The target is the SUI1 domain-containing protein: MDLKDQLKNLFPDHEEKEVPKTEDTSGGIWLQDDPLICKYEKRKGKPITIIEGYTGADSDFKQLAKEIKQMLSVGGSFKNEQIIIQGDYRDRIMDFLKKKGFKTKRVGG

The starting antibody Fv, numbered sequentially along each chain: VH: EVQLQQSGADLVKPGASVKLSCTASGFTFTDYSIHWVKQRPEQGLEWIGRIIPRKGYIKYDPKFQGKATITTDTSSNTAYLQLSSLTSEDTAVYYCASSARSRPSAFDYWGQGTSVTVSS VL: DIQMTQSPASLSASVGETVTITCRASGNIDDWVAWYQQKQGKSPQLLVYSASKLADGVPSRFSGSGSGTQYSLKINSLQPEDFGSYYCQHNYESPWTFGGGTKLEIK

Predicted starting complex, target first:
């Protein structure tokens, strides 16, 4: 049995001829191997939620931060490879990330 | 089509080193992680480690720290596994593997395996 | 590091029987469990991901279940092509450790 025949059987979508699909052709955010780290802290007495540990493109993680801020209608920033959200929103953010397909890990209190 | 093509079998002497290759096609190499898996005869699968080519981030199972070195050459879409100070315990088939980009939840793609035999 | 304890190590069954293979994780893995089939002389192939989702092209006689630290792969109505080795793997966070495997042989 030819290796190419085995590979074609395992991967039948070899590009012989195809009509482009208009849906889901974007380079969506890479859903990485390890969890996103979700932390709660107080800075100067104010609660913040921190999301970190993304290993894909920085522009994708910045876009994720924008989506989180829009979902919560809150302030926040992106710096030092962290998404920083004003307020105690860790549980809601973790639910959002899980729905997008990310692994999440709660760290700290 | 996504393919992972591995280098051919090696027969090597104890104490030497060997470098295995895994060349990816059919996807953007820097948008995936490449994992290495060991399988000794009549034994199970052991995860060795993985590299994220976009950032060069590497993780190993502690059992392979110092034994295995994972590198990449992004210009050729190739990942490498180097095994050092070979002993008979290193005789195995070595696989490279990767997850699908949009739904990375396990290894959707596997290379054909590379047999390494360490003769004593 | 999370360890996967897979049982049984070997299993004999006849075509048409239903079998169940189990894996226990040493810590919570949030359903990030995959199951693989490996036929003699071949690379492993993904059967189940996220504990219960079938990979593309996998027959519906395969099913995964479980939560927390306990997970199972069930094969209903075994077919001749189902004999081989089966492995669980957690893929929650590195290292992505495998269970010890189950060799499924024809009785």
């Amino acid at each position: 049995m030819d290796l190419k025949d085995q590979l074609k059987n395992l991967f039948p979508d070899h590009e012989e001829k195809e009509v482009p699909k208009t849906e889901d052709t974007s380079g969506g955010i890479w859903l990485q191997d390890d969890p996103l780290i979700c932390k709660y802290e107080k800075r100067k007495g104010k609660p913040i939620t921190i999301i970190e540990g993304y290993t894909g493109a920085d522009s994708d993680f910045k876009q994720l931060a924008k989506e989180i801020k829009q979902m919560l209608s809150v302030g926040g920033s992106f710096k030092n490879e962290q998404i920083i959200i004003q307020g105690d929103y860790r549980d809601r953010i973790m639910d959002f990330l899980k729905k997008k397909g990310f692994k999440t890990k709660r760290v700290g209190g | 089509e996504v393919q992972l093509q591995q280098s051919g079998a090696d027969l090597v002497k104890p104490g030497a080193s060997v470098k295995l290759s895994c060349t990816a096609s059919g996807f953007t190499f820097t948008d995936y992680s490449i994992h290495w898996v060991k399988q000794r005869p009549e034994q199970g699968l052991e995860w060795i480690g993985r590299i994220i080519p976009r950032k060069g981030y590497i993780k190993y199972d502690p059992k392979f720290q110092g034994k295995a070195t994972i590198t990449t050459d992004t210009s050729s879409n190739t990942a490498y596994l180097q095994l050092s100070s070979l002993t008979s315990e290193d005789t195995a088939v070595y696989y490279c593997a990767s997850s699908a980009r949009s739904r990375p939840s396990a290894f959707d793609y596997w290379g054909q395996g590379t047999s390494v035999t360490v003769s004593s | 590091d999370i360890q996967m304890t897979q049982s049984p190590a070997s299993l004999s069954a006849s075509v048409g029987e239903t079998v169940t293979i189990t894996c226990r994780a040493s810590g919570n893995i949030d359903d990030w469990v995959a199951w693989y089939q490996q036929k003699q002389g071949k690379s492993p192939q993904l059967l189940v991901y996220s504990a219960s989702k079938l990979a593309d092209g996998v027959p519906s006689r395969f099913s995964g279940s479980g939560s927390g630290t306990q997970y199972s792969l069930k094969i209903n109505s075994l077919q001749p092509e189902d004999f081989g080795s089966y492995y669980c793997q957690h893929n929650y966070e590195s290292p992505w450790t495998f269970g010890g495997g189950t060799k499924l042989e024809i009785k």

None of these binders has been made or tested; all structures and binding effects are predictions.

## Round 1: heavy-chain D31L

Heavy-chain D31, in CDR-H1, only grazes target W30. The D31L variant is predicted to keep its affinity. Leucine finds no steady partner, so its added hydrophobic surface apparently goes unused. The starting sequence remains the working design.

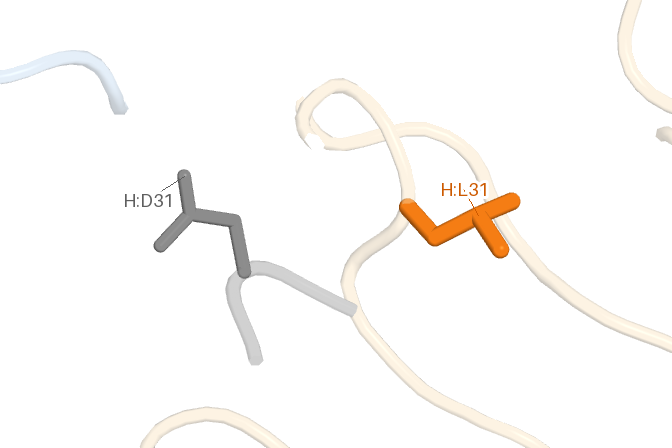
Heavy-chain D31L, with the old side chain gray and the new one orange; target residues, blue in close-ups, are too distant to appear. These views use one predicted model apiece and draw its polar contacts as dashes; a bond that most other predictions lack is treated as absent in the text.

## Round 2: light-chain S94R

Light-chain S94, in CDR-L3, hydrogen-bonds to target D34 through both backbone and side chain. Predicted binding for S94R falls below that of the working design. Despite its complementary charge, arginine makes no steady contact, and heavy-chain K55 and K59 lose their salt bridges. It may be too long for this spot, and serine stays.

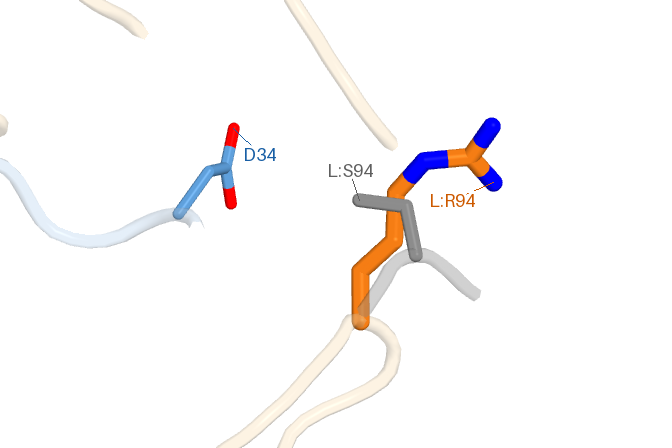
Light-chain S94R with target D34.

## Round 3: light-chain Y92F

Light-chain Y92 rests against target P35 and hydrogen-bonds to the backbone of target T104. In the Y92F variant, the binder's modelled hold is essentially unchanged. Phenylalanine lacks the hydroxyl but touches target P35, K103, T104 and K105, so packing may compensate for the lost bond. Tyrosine is retained.

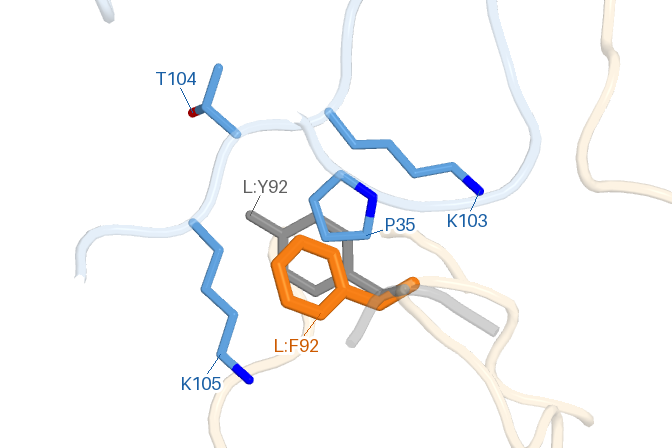
Light-chain Y92F with target P35, K103, T104 and K105.

## Round 4: heavy-chain K59R

Heavy-chain K59, in CDR-H2, forms a salt bridge with target D34. Once K59R is introduced, the predicted interaction persists much as before. Arginine makes the same bridge, with no evident advantage, and is not adopted.

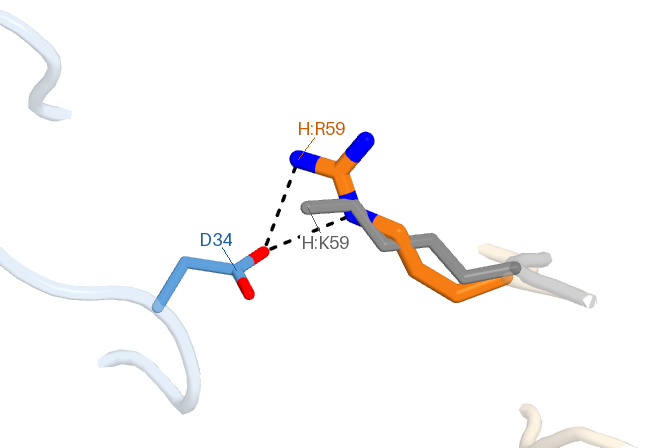
Heavy-chain K59R with target D34.

## Round 5: light-chain S94V

S94V replaces the light-chain serine that hydrogen-bonds to target D34. The variant is expected to keep its affinity. Valine preserves the backbone bond and lies against that aspartate. Heavy-chain K59 loses its bridge here too, suggesting that arginine's problem was bulk or charge rather than that loss alone. The working design stands.

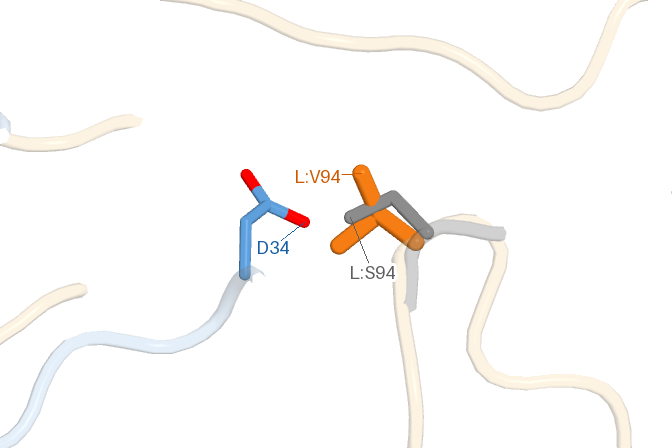
Light-chain S94V with target D34.

## Round 6: heavy-chain Y57A

Heavy-chain Y57, in CDR-H2, leans against target T55. Computed binding for Y57A is level with the working design. Alanine no longer reaches the target, and several polar contacts to target D33 and D34 disappear. New contacts, including heavy-chain K55 against target W30, may offset these losses. The mutation is set aside.

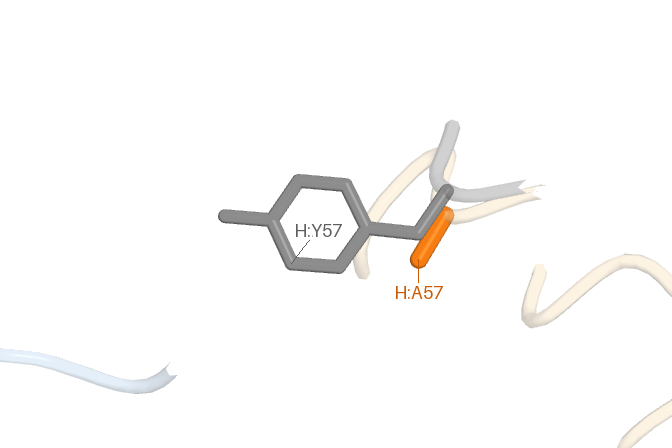
Heavy-chain Y57A, with no target residue near enough to draw.

## Round 7: light-chain N91K

Light-chain N91 hydrogen-bonds through its backbone to target K103. In the N91K variant, the predicted hold is about the same. The bond survives, plausibly because it does not depend on the side chain, while contacts elsewhere are traded. Asparagine stays.

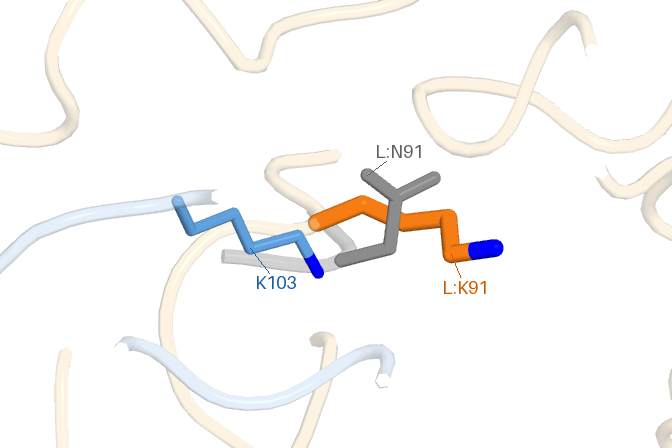
Light-chain N91K with target K103.

## Round 8: heavy-chain R54F

Heavy-chain R54, in CDR-H2, lies against target G56 and A57. Once R54F is introduced, the modelled interaction strengthens, and this becomes the working design.

Phenylalanine itself makes no steady contact. The pose shifts: heavy-chain R101 meets target W30 and heavy-chain S105 hydrogen-bonds to target K103, while light-chain Y92 and S94 lose contacts. An uncharged ring may suit this neighborhood better than arginine, but the contacts do not clearly explain the gain.

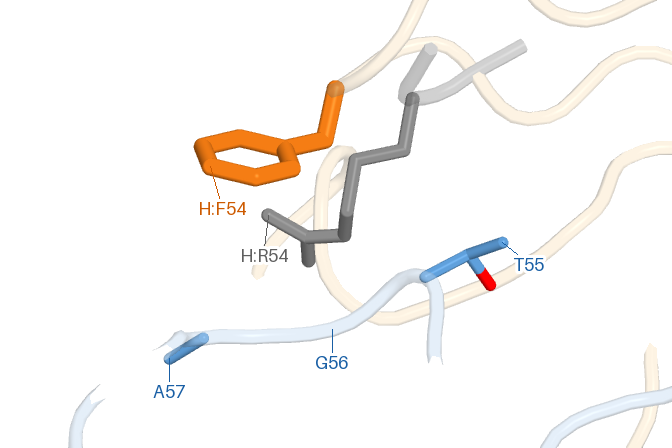
Heavy-chain R54F with target T55, G56 and A57.

## Round 9: heavy-chain K59I

K59I replaces the heavy-chain lysine paired with target D34. The variant is predicted to keep the working design's affinity. Isoleucine only brushes that aspartate, but light-chain S94 regains its hydrogen bonds to it, perhaps compensating for the salt bridge. The mutation is not kept.

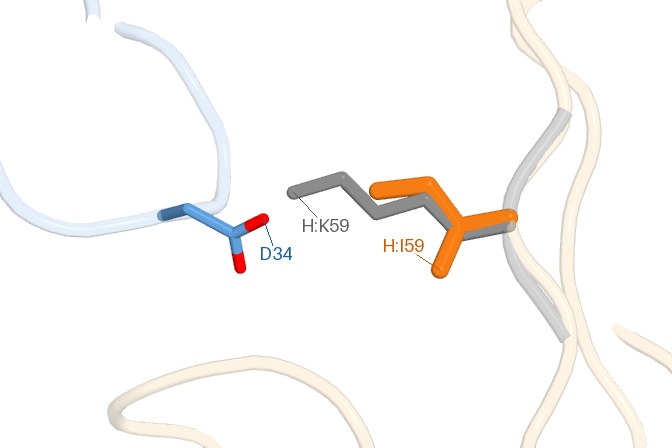
Heavy-chain K59I with target D34.

## Round 10: heavy-chain S33Y

Heavy-chain S33, in CDR-H1, hydrogen-bonds to target D33. Expected binding for S33Y matches the working design. The larger tyrosine touches target W30 and D33 and hydrogen-bonds to target W30 and the L31 backbone. However, heavy-chain H35 and R101 lose hydrogen bonds, so the exchange seems to break even. Serine remains.

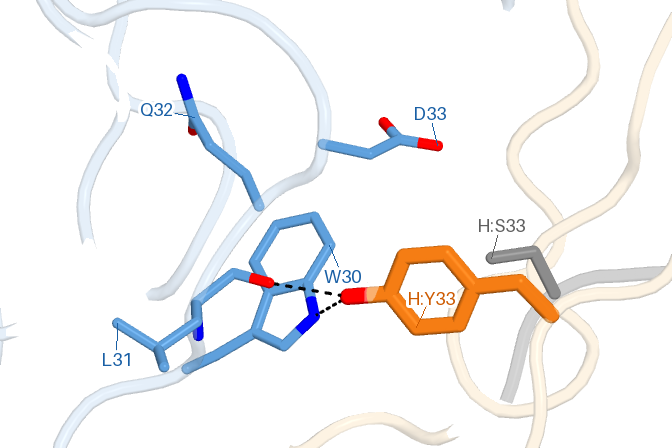
Heavy-chain S33Y with target W30, L31, Q32 and D33.

## Round 11: heavy-chain Y109H

Heavy-chain Y109, in CDR-H3, has marginal contact with target P20. In the Y109H variant, the computed hold is roughly unchanged. Histidine has no steady partner, and the binder adopts a different pose, which makes the tie hard to interpret. The mutation is not carried forward.

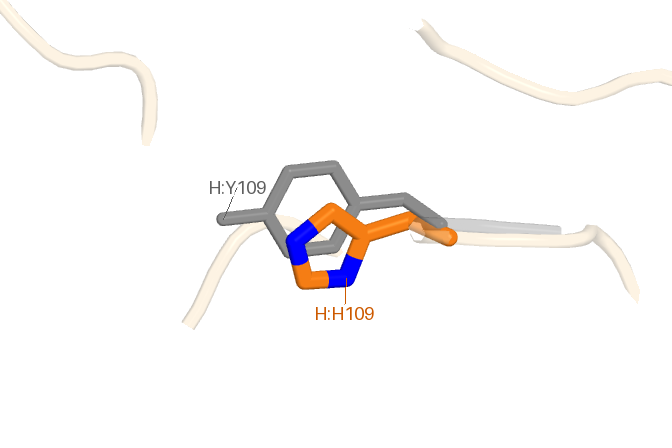
Heavy-chain Y109H, with no target residue near enough to draw.

## Round 12: light-chain E93W

Light-chain E93, in CDR-L3, touches target P35 and K105 and forms a salt bridge with the lysine. Once E93W is introduced, the predicted interaction weakens. Tryptophan touches both residues but cannot pair with the positive charge, the likely reason for the loss. Glutamate stays.

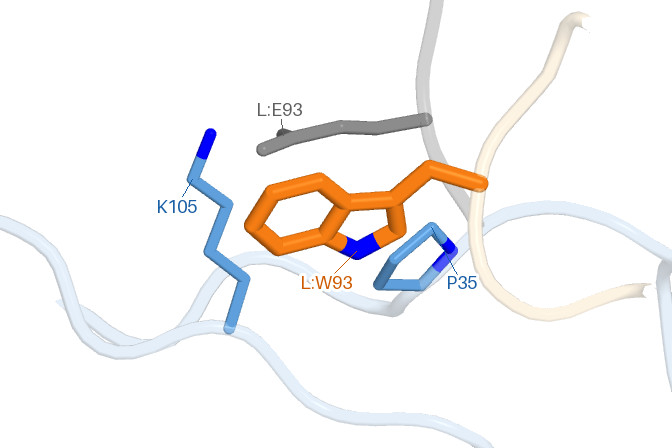
Light-chain E93W with target P35 and K105.

## Round 13: light-chain D30Q

Light-chain D30, in CDR-L1, forms a salt bridge with target K98 in the working design. The D30Q variant is expected to keep its affinity. Neutral glutamine only skims target K98 and T104, while light-chain Y92 regains target P35. This bridge appears dispensable, but the mutation offers no gain and is dropped.

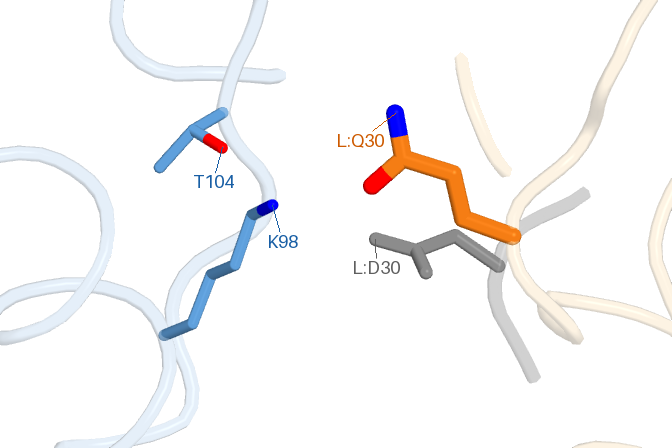
Light-chain D30Q with target K98 and T104.

## Round 14: heavy-chain K59T

K59T puts a short polar residue in place of the heavy-chain lysine that bridges to target D34. Modelled binding is on a par with the working design. Threonine makes no steady contact, and light-chain S94 again recovers its bonds to that aspartate. With arginine, isoleucine and threonine all tolerated, the position seems permissive. Lysine stays.

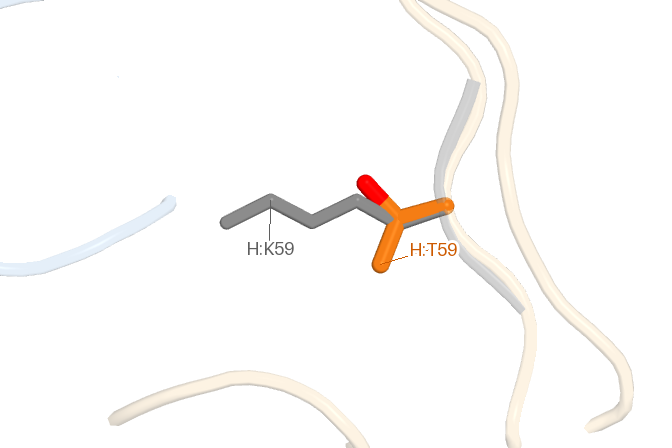
Heavy-chain K59T, with no target residue near enough to draw.

## Round 15: heavy-chain R103N

Heavy-chain R103, in CDR-H3, makes only glancing contact with target P20. In the R103N variant, the predicted hold is stronger, and the mutation joins R54F in the working design.

Asparagine nestles against target T22 and E23 and hydrogen-bonds to the latter's backbone. Heavy-chain D108 gains a hydrogen bond to target T22, and heavy-chain F54 now meets target W30, although a few contacts elsewhere lapse. The short amide probably lets CDR-H3 settle closer to this target loop than arginine allowed.

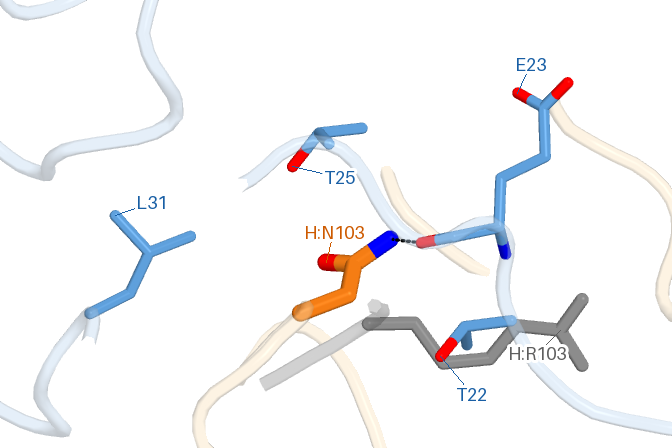
Heavy-chain R103N with target T22, E23, T25 and L31.

## Round 16: heavy-chain D31L

D31L returns on the R54F + R103N background, where heavy-chain D31 still only grazes target W30. Once it is introduced, the computed interaction weakens. Leucine again finds no steady partner, but now heavy-chain F54 loses target W30 and heavy-chain N103 loses target T22. It may disturb an arrangement that was absent in round 1, when it was neutral. Aspartate stays.

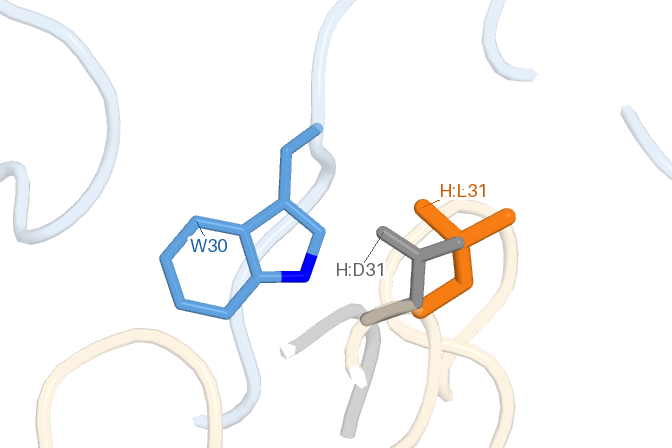
Heavy-chain D31L with target W30.

## Round 17: heavy-chain F54S

Heavy-chain F54 now sits against target W30 and G56. The F54S variant is predicted to lose affinity. Serine makes no steady contact, and hydrogen bonds to target T22, E23 and D33 disappear. Since phenylalanine fares better than both arginine and serine, the ring itself probably helps to seat the binder. It is retained.

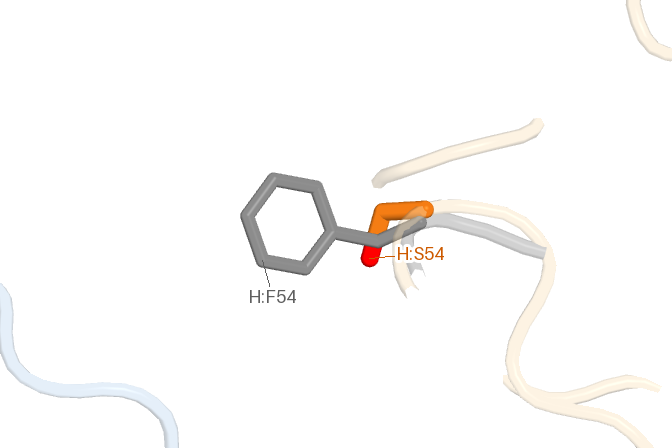
Heavy-chain F54S, with no target residue near enough to draw.

## The resulting design

The best design carries heavy-chain R54F + R103N. It is predicted to bind far better than the start, with moderate confidence in the modelled interface.

Its sequence: VH: EVQLQQSGADLVKPGASVKLSCTASGFTFTDYSIHWVKQRPEQGLEWIGRIIPFKGYIKYDPKFQGKATITTDTSSNTAYLQLSSLTSEDTAVYYCASSARSNPSAFDYWGQGTSVTVSS VL: DIQMTQSPASLSASVGETVTITCRASGNIDDWVAWYQQKQGKSPQLLVYSASKLADGVPSRFSGSGSGTQYSLKINSLQPEDFGSYYCQHNYESPWTFGGGTKLEIK

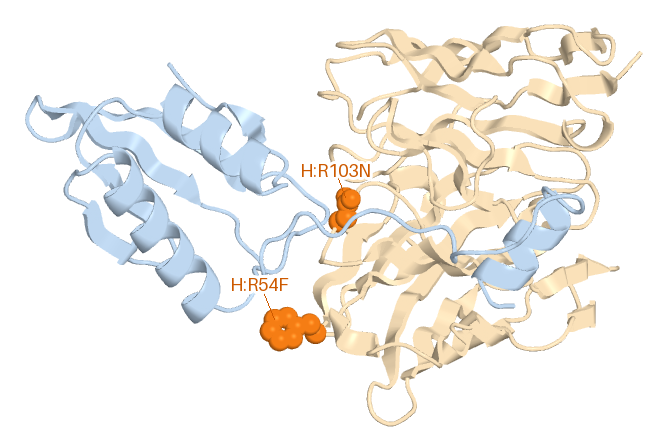
The final complex, with the target pale blue, the binder pale orange and the mutated side chains as orange spheres.

The predictions favor an aromatic ring at heavy-chain 54, beside target W30 and G56, and a short amide at heavy-chain 103, against target T22 and E23. They also favor a negative charge at light-chain 93 for target K105, and a compact serine or valine at light-chain 94 for target D34. Heavy-chain S33 and R50 supply polar and positive partners for target D33, though R50 was never varied and S33 can give way to tyrosine.

Not every salt bridge seems necessary: those from heavy-chain 59 and light-chain 30 can each be removed without predicted cost. The models argue against arginine at light-chain 94 or heavy-chain 103, arginine or serine at heavy-chain 54, tryptophan at light-chain 93, and leucine at heavy-chain 31 once F54 and N103 are in place.